Researcher: The target is a MarR-family DNA-binding transcriptional regulator from Bacillota.

Target sequence: MIHQKEFITASLIVKLGNAVTYYRNMKMEDIGLTSVQSDALIAMLRDPEITASQLKERLNLSQSTVAGIIERLESKGLVSKVTDPDDARKTHLIPTEKGRQLEDKLREIALDIQKALLRGMNADEQAEFSRLLGIALENLNEVRKS

Starting minibinder: REEQVRALTRAYNRIRYDLRQDFLGKVDEAFEKAGGDPELERRAFRIVAEANLDAQNAATDAYYDRLYEILNQ

Computed backbone of the complex, before any changes:
């Protein structure tokens, strides 16, 4: 509950992030993946020989959770594990053709979420909302750098 | 007190991290119990996802309530 009005904007931004994650998860239920499992697949599509260790760091997850994500993706036929020919302890995560074909569906889901987020705003309001969010993000990125 | 705020923020970030891990674990458990039945998977997923959203929002509310107390003592 937000009953401290001086923090309302920061609190709403965090809650909005939570809601976007929830909606993405709900839109993805037809493919049986969570939003973070889909993020893992996208990372593998963009870095086709990414290791499990690199994926863990990129997604900021525990080792056991990354292992579960990889197992889920493999069980659905979306990803294969390939042992590095030069280091038997390294396992690369390579999208299958089925995994690559999901990219368009993931893009459609992202566009649907965008539409839902902006529902009830006219074109000028949508542009202004995105602009203001960009300003706030830039302000917080500058604090992080100092 | 700046040190109190930093400690609060670290605790909050840890809670959010743990909730994200807990969500994924509970989804995996729920899907396993559903035995591949798509309707049971969908229903179980929605229950877990809604609970996690509520927990995330409650953690956010608690963080900002406590932050207000620290800054206004």
């Amino acid at each position: 509950m937000i009953h401290q009005k001086e923090f309302i904007t920061a609190s709403l931004i965090v809650k909005l992030g939570n809601a976007v994650t929830y909606y993405r998860n709900m839109k993805m239920e037809d493919i049986g993946l969570t939003s973070v499992q889909s993020d893992a697949l996208i990372a593998m599509l963009r870095d086709p020989e990414i290791t499990a260790s690199q994926l863990k760091e990129r997604l900021n997850l525990s080792q056991s959770t990354v292992a579960g994500i990889i197992e889920r993706l493999e069980s659905k036929g979306l990803v294969s594990k390939v042992t590095d020919p030069d280091d038997a302890r390294k396992t690369h995560l390579i999208p299958t053709e089925k995994g690559r074909q999901l990219e368009d569906k993931l893009r459609e889901i992202a566009l649907d979420i965008q539409k839902a987020l902006l529902r009830g705003m006219n074109a000028d309001e949508q542009a202004e909302f995105s602009r203001l969010l960009g300003i706030a993000l830039e302000n917080l990125n500058e604090v992080r750098k100092s | 007190r700046e040190e109190q705020v930093r400690a609060l923020t670290r605790a909050y970030n840890r809670i959010r991290y743990d909730l994200r891990q807990d969500f994924l674990g509970k989804v995996d458990e729920a899907f396993e119990k559903a035995g591949g039945d798509p309707e049971l998977e969908r229903r179980a997923f929605r229950i877990v996802a809604e609970a996690n959203l509520d927990a995330q929002n409650a953690a956010t509310d608690a963080y900002y309530d406590r932050l207000y107390e620290i800054l206004n003592q």

The structures and binding effects discussed here are computed, and none is measured.

What happens with the binder swaps Phe31 to Ser and Asn57 to His?

Modeller: Together they are predicted to be neutral, so the starting design stays. Phe31, in binder helix 2, rests against target Arg72, while Asn57, in helix 3, touches target Lys15 and hydrogen-bonds to Asn18. The mutant's placement is uncertain, leaving its own contacts unknown.

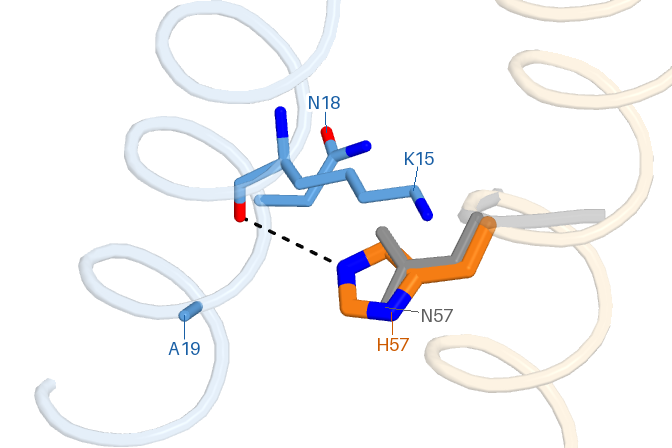
Binder Asn57 to His near target Lys15 and Asn18, with the old side chain gray, the new one orange and target residues blue. These views use one predicted model apiece and draw its polar contacts as dashes; the text goes by what most predictions agree on, which may be fewer bonds.

Researcher: What about Asp28 to Ser with Tyr64 to Ile?

Modeller: The predicted effect is negative. Asp28, in helix 2, only grazes the target, whereas Tyr64, in helix 3, lies against its Phe7, Ala10 and Ser11. Branched isoleucine may cover that patch less well than a flat ring, but the mutant has no reliable pose and either swap could be responsible.

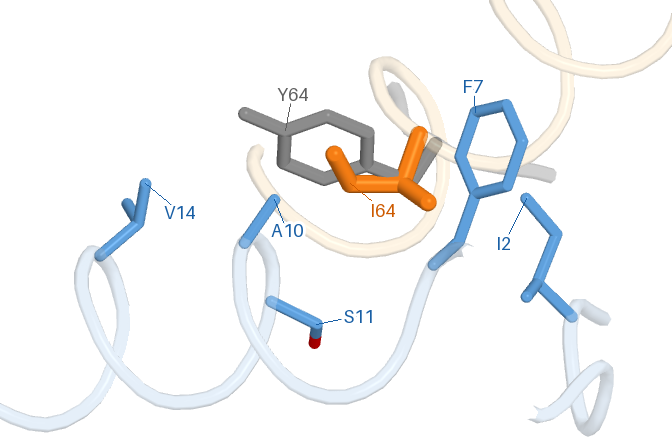
Binder Tyr64 to Ile beside target Phe7, Ala10 and Ser11.

Researcher: And Phe23 to Tyr with Val27 to Phe, both in helix 2?

Modeller: Predicted binding is about the same, and neither is kept. Tyr23 gives up phenylalanine's steady contact with target Asn25 and Thr34, while Phe27 touches Thr34 as valine does. Contacts with target Leu61 and Met26 also slip elsewhere, apparently at little net cost.

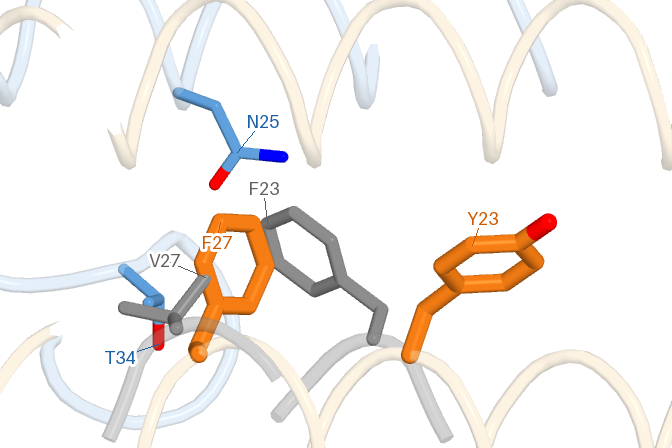
Binder Phe23 to Tyr and Val27 to Phe, with target Asn25 and Thr34.

Researcher: How do Tyr17 to Phe and Tyr64 to Phe fare?

Modeller: This mutant is a better predicted binder and becomes the best design so far. Phe17, in helix 1, still sits against target Asn60, Leu61 and Ser62, though without tyrosine's hydrogen bond to the Ser62 backbone. Phe64 retains target Phe7, Ala10 and Ser11. Removing a hydroxyl can make a ring cheaper to bury, which might explain the gain, but the credit belongs to the pair.

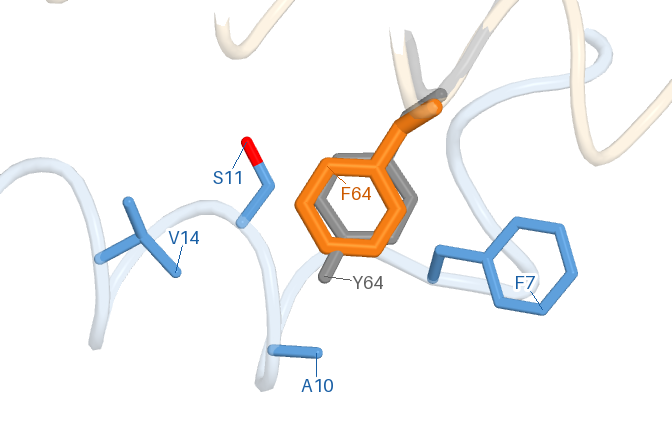
Binder Tyr64 to Phe with target Phe7, Ala10, Ser11 and Val14.

Researcher: On that design, what do Gln21 to Phe and Arg42 to Met do?

Modeller: They are predicted to be strongly deleterious. Gln21, in the loop after helix 1, hydrogen-bonds to target Ser62 and Thr65, and Arg42, in helix 3, lies against target Glu29. No dependable pose emerges, but phenylalanine's side chain cannot make those bonds and methionine lacks a charge to complement glutamate. Either loss could matter.

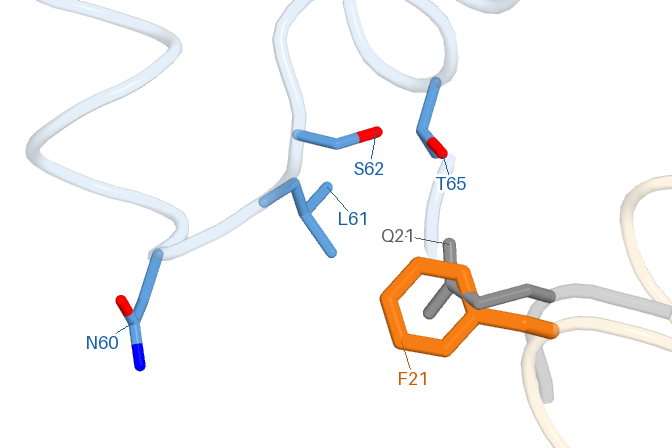
Binder Gln21 to Phe near target Leu61, Ser62 and Thr65.

Researcher: What about Phe45 to Arg with Tyr68 to Thr, in helix 3?

Modeller: The predicted effect is positive, and both carry forward in the best design so far. Phe45 leans on target Asn25 and Met26. Arg45 keeps Met26, reaches Glu29 and hydrogen-bonds to the backbone of Asn25 and Leu33, so a long, positive side chain seems to suit this polar area.

Thr68 keeps tyrosine's contact with target His3 but loses Phe7. Meanwhile, binder Leu71 and Asn72 settle against target Ile2, with Asn72 bonding to its backbone. The smaller threonine may make room for this, although neither swap is seen alone.

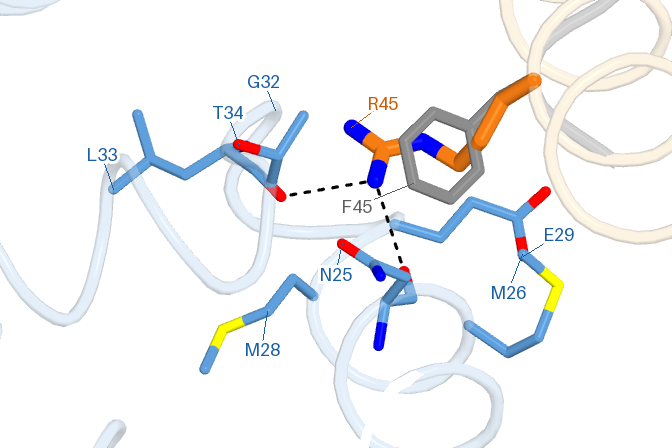
Binder Phe45 to Arg among target Asn25, Met26, Glu29 and Leu33.

Researcher: And Arg16 to Met?

Modeller: That gives a poorer predicted binder. Arg16, in helix 1, hydrogen-bonds to target Asn18, which methionine merely brushes. Losing the hydrogen-bond donor is the likely cost.

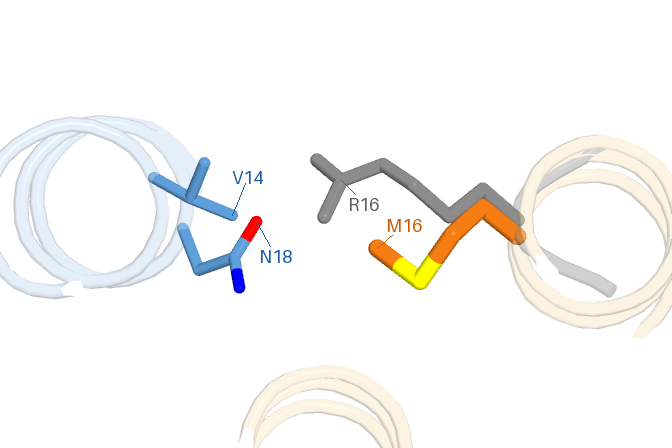
Binder Arg16 to Met near target Val14 and Asn18.

Researcher: What comes of Glu50 to Gln with Phe64 to Ser?

Modeller: The predicted effect is strongly negative. Glu50, in helix 3, rests on target Tyr22, and Phe64 covers the patch around target Phe7. Glutamine preserves shape while dropping the charge, whereas serine removes a whole ring. That makes serine the likelier cause, but the swaps are not separated and the mutant's pose is unresolved.

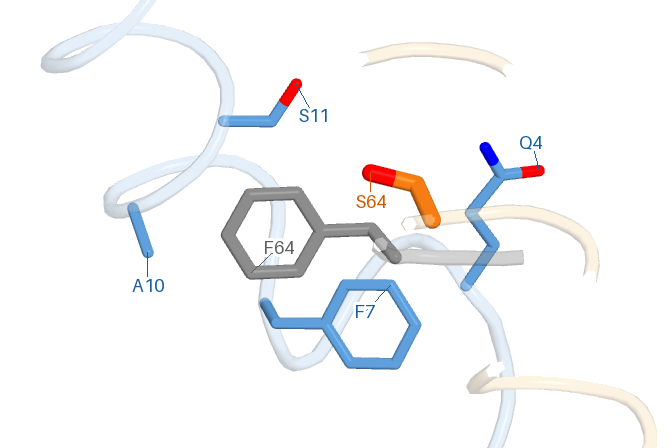
Binder Phe64 to Ser facing target Phe7, Ala10 and Ser11.

Researcher: And Arg16 to Ile with Glu50 to Leu?

Modeller: This is a much poorer predicted binder, with no trustworthy placement. Like methionine, isoleucine cannot supply Arg16's bond to target Asn18. Leucine might seem a good partner for target Tyr22, but it removes an exposed charge. Each swap's share of the loss is unclear.

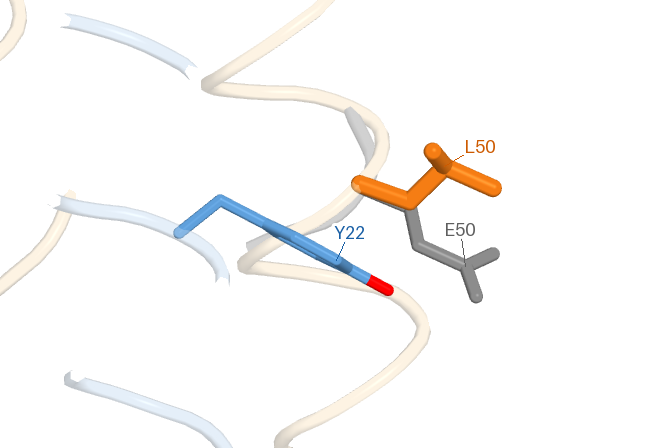
Binder Glu50 to Leu beside target Tyr22.

Researcher: How does Gln56 to Met do?

Modeller: It is predicted to be neutral and is not kept. Both side chains lie against target Asn18 from helix 3, suggesting that similar length is enough here. Elsewhere, binder Asp28 gains a salt bridge to target Arg72, while binder Arg45 loses touch with target Met26.

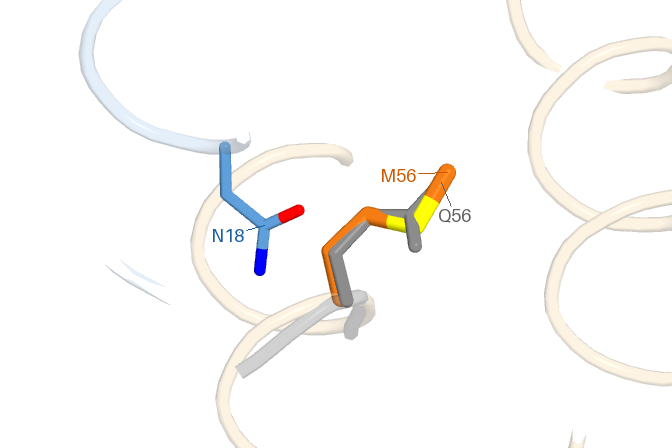
Binder Gln56 to Met beside target Asn18.

Researcher: What about Arg20 to Ile with Thr60 to His?

Modeller: The pair is predicted to be highly deleterious. Arg20, in helix 1, touches target Leu61 and hydrogen-bonds to the Leu59 backbone. Thr60, in helix 3, sits against target Val14. Isoleucine cannot make that bond and histidine may crowd the valine, but without a credible pose both explanations are guesses.

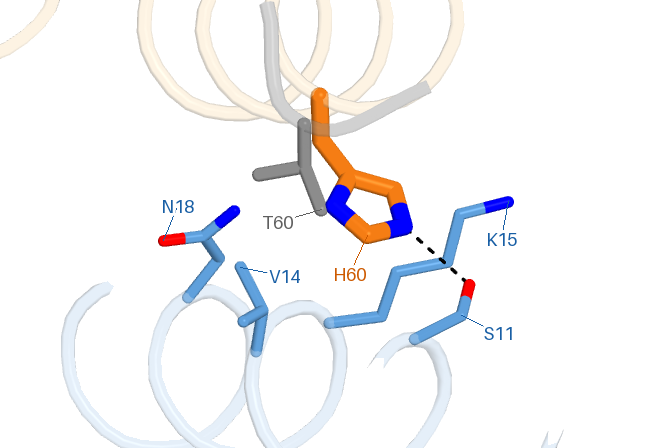
Binder Thr60 to His near target Ser11, Val14, Lys15 and Asn18.

Researcher: And Asn72 to Met, at the end of helix 3?

Modeller: The predicted effect is negative. Asn72 nestles against target Met1 and Ile2 and bonds to the Ile2 backbone. Methionine only skims target Glu6, and binder Leu71 loses Ile2 as well. The short amide probably helps hold the target's N-terminus in place.

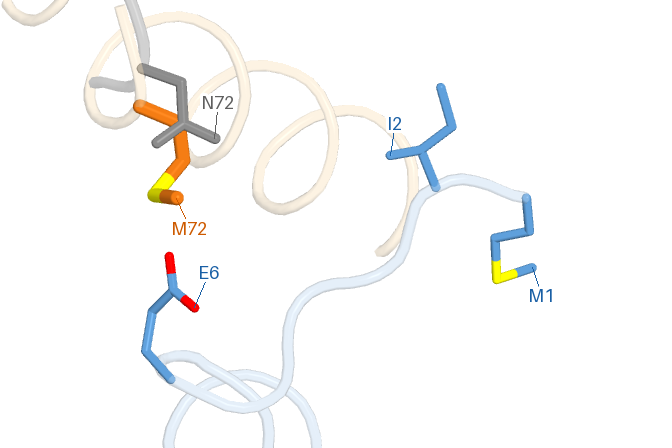
Binder Asn72 to Met with target Met1, Ile2 and Glu6.

Researcher: What does Phe64 to His do alone?

Modeller: It makes a far poorer predicted binder, whose position on the target is uncertain. Histidine is aromatic, but smaller and more polar than phenylalanine. Since this swap stands alone, it suggests that the patch of target Phe7, Ala10 and Ser11 needs a hydrophobic face as well as a ring.

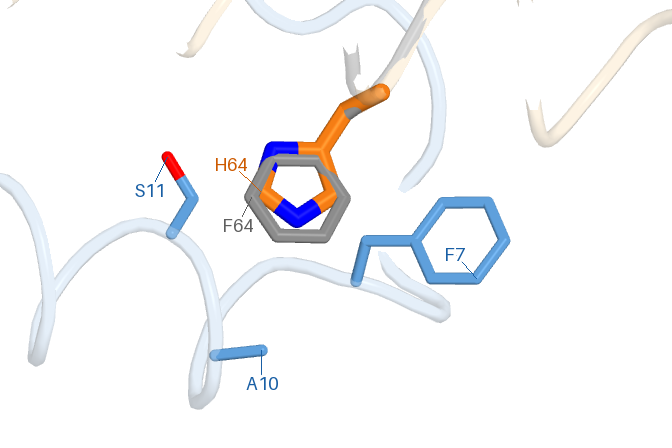
Binder Phe64 to His by target Phe7, Ala10 and Ser11.

Researcher: And Phe64 to Met with Leu67 to Ala?

Modeller: Those are predicted to be deleterious. Both original side chains press on target Phe7 from helix 3. Flexible methionine and tiny alanine probably cover it less fully, though the modelled complex is too uncertain to show that, and either swap could account for the drop.

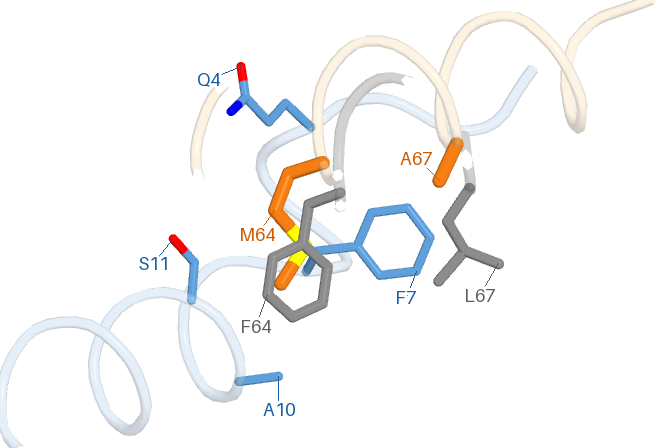
Binder Phe64 to Met and Leu67 to Ala, with target Phe7, Ala10 and Ser11.

Researcher: What about Asn57 to Arg?

Modeller: The predicted effect is sharply negative, and no reliable pose is found. Asn57 fits beside target Lys15 and bonds to Asn18. Arginine's length and positive charge may be unwelcome next to that lysine. The earlier mutant containing histidine here is predicted to be neutral, so asparagine itself may not be essential.

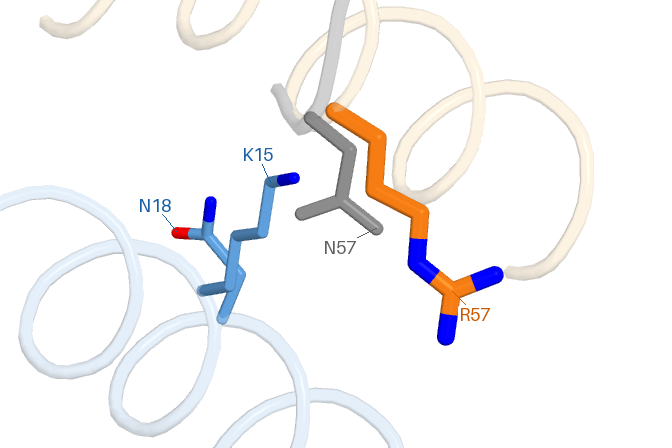
Binder Asn57 to Arg near target Lys15 and Asn18.

Researcher: And Phe23 to Pro?

Modeller: This is a far better predicted binder, and the swap is kept. Proline makes no lasting target contact, giving up phenylalanine's hold on target Asn25 and Thr34. Instead, binder Asp22 now hydrogen-bonds to target Thr34 and touches Val36, and binder Arg20 moves its bond from the target's Leu59 backbone to Asn18. Binder Leu24 and Phe31 lose contact with target Val36 and Arg72, respectively.

Proline often suits the start of a helix, so it may set the junction between the loop and helix 2 in a more favorable shape. Simply losing the old contacts is unlikely to explain the gain, since the Tyr23 mutant loses them too with no predicted benefit.

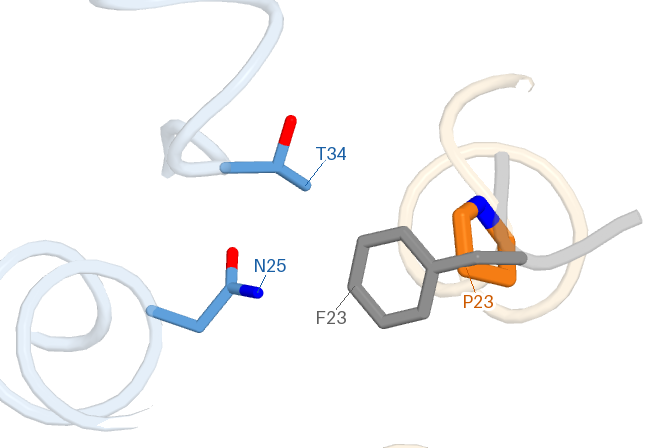
Binder Phe23 to Pro with target Asn25 and Thr34.

Researcher: Which design is best overall?

Modeller: The one combining Tyr17 to Phe, Phe23 to Pro, Phe45 to Arg, Tyr64 to Phe and Tyr68 to Thr. It is a much better predicted binder than the start, with a confidently modelled interface.

Final sequence: REEQVRALTRAYNRIRFDLRQDPLGKVDEAFEKAGGDPELERRARRIVAEANLDAQNAATDAYFDRLTEILNQ

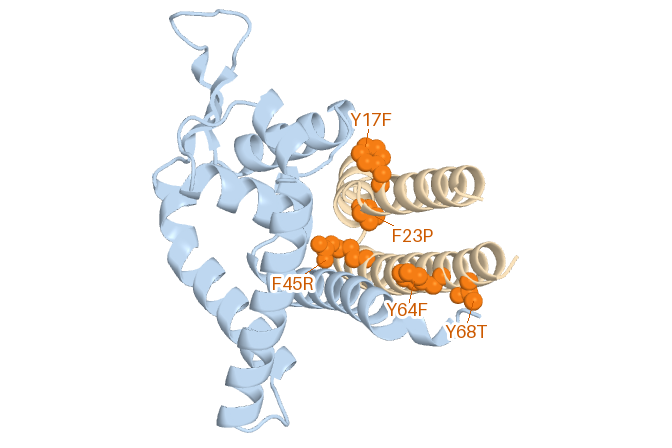
The whole final complex, with the target pale blue, the binder pale orange and side chains that differ from the start as orange spheres.

Researcher: What does this target want from a binder?

Modeller: The predictions favor a long helix with chemistry matched to each patch. Binder Phe64, Leu67 and Leu71 give hydrophobic cover to target Phe7, while compact Thr68 and the amide of Asn72 meet the target's N-terminus. Binder Thr60 touches target Val14, and Asn57 and Asp61 pair with target Asn18 and Lys15. Further along, binder Ala49, Glu50 and Leu53 flank target Tyr22, and positive Arg45 and Arg46 form salt bridges with target Glu29.

Off that helix, they favor the binder's Phe17 ring by target Leu61, polar Gln21 bonding to target Ser62 and Thr65, and Asp22 bonding to target Thr34 and Gln37, with Pro23 apparently shaping the turn.

They argue against histidine at binder position 64, arginine at 57, and methionine at 16 or 72. Less certainly, because the evidence comes from paired swaps, they disfavor non-aromatic side chains at 64 and hydrophobic replacements for Arg20 or Gln21.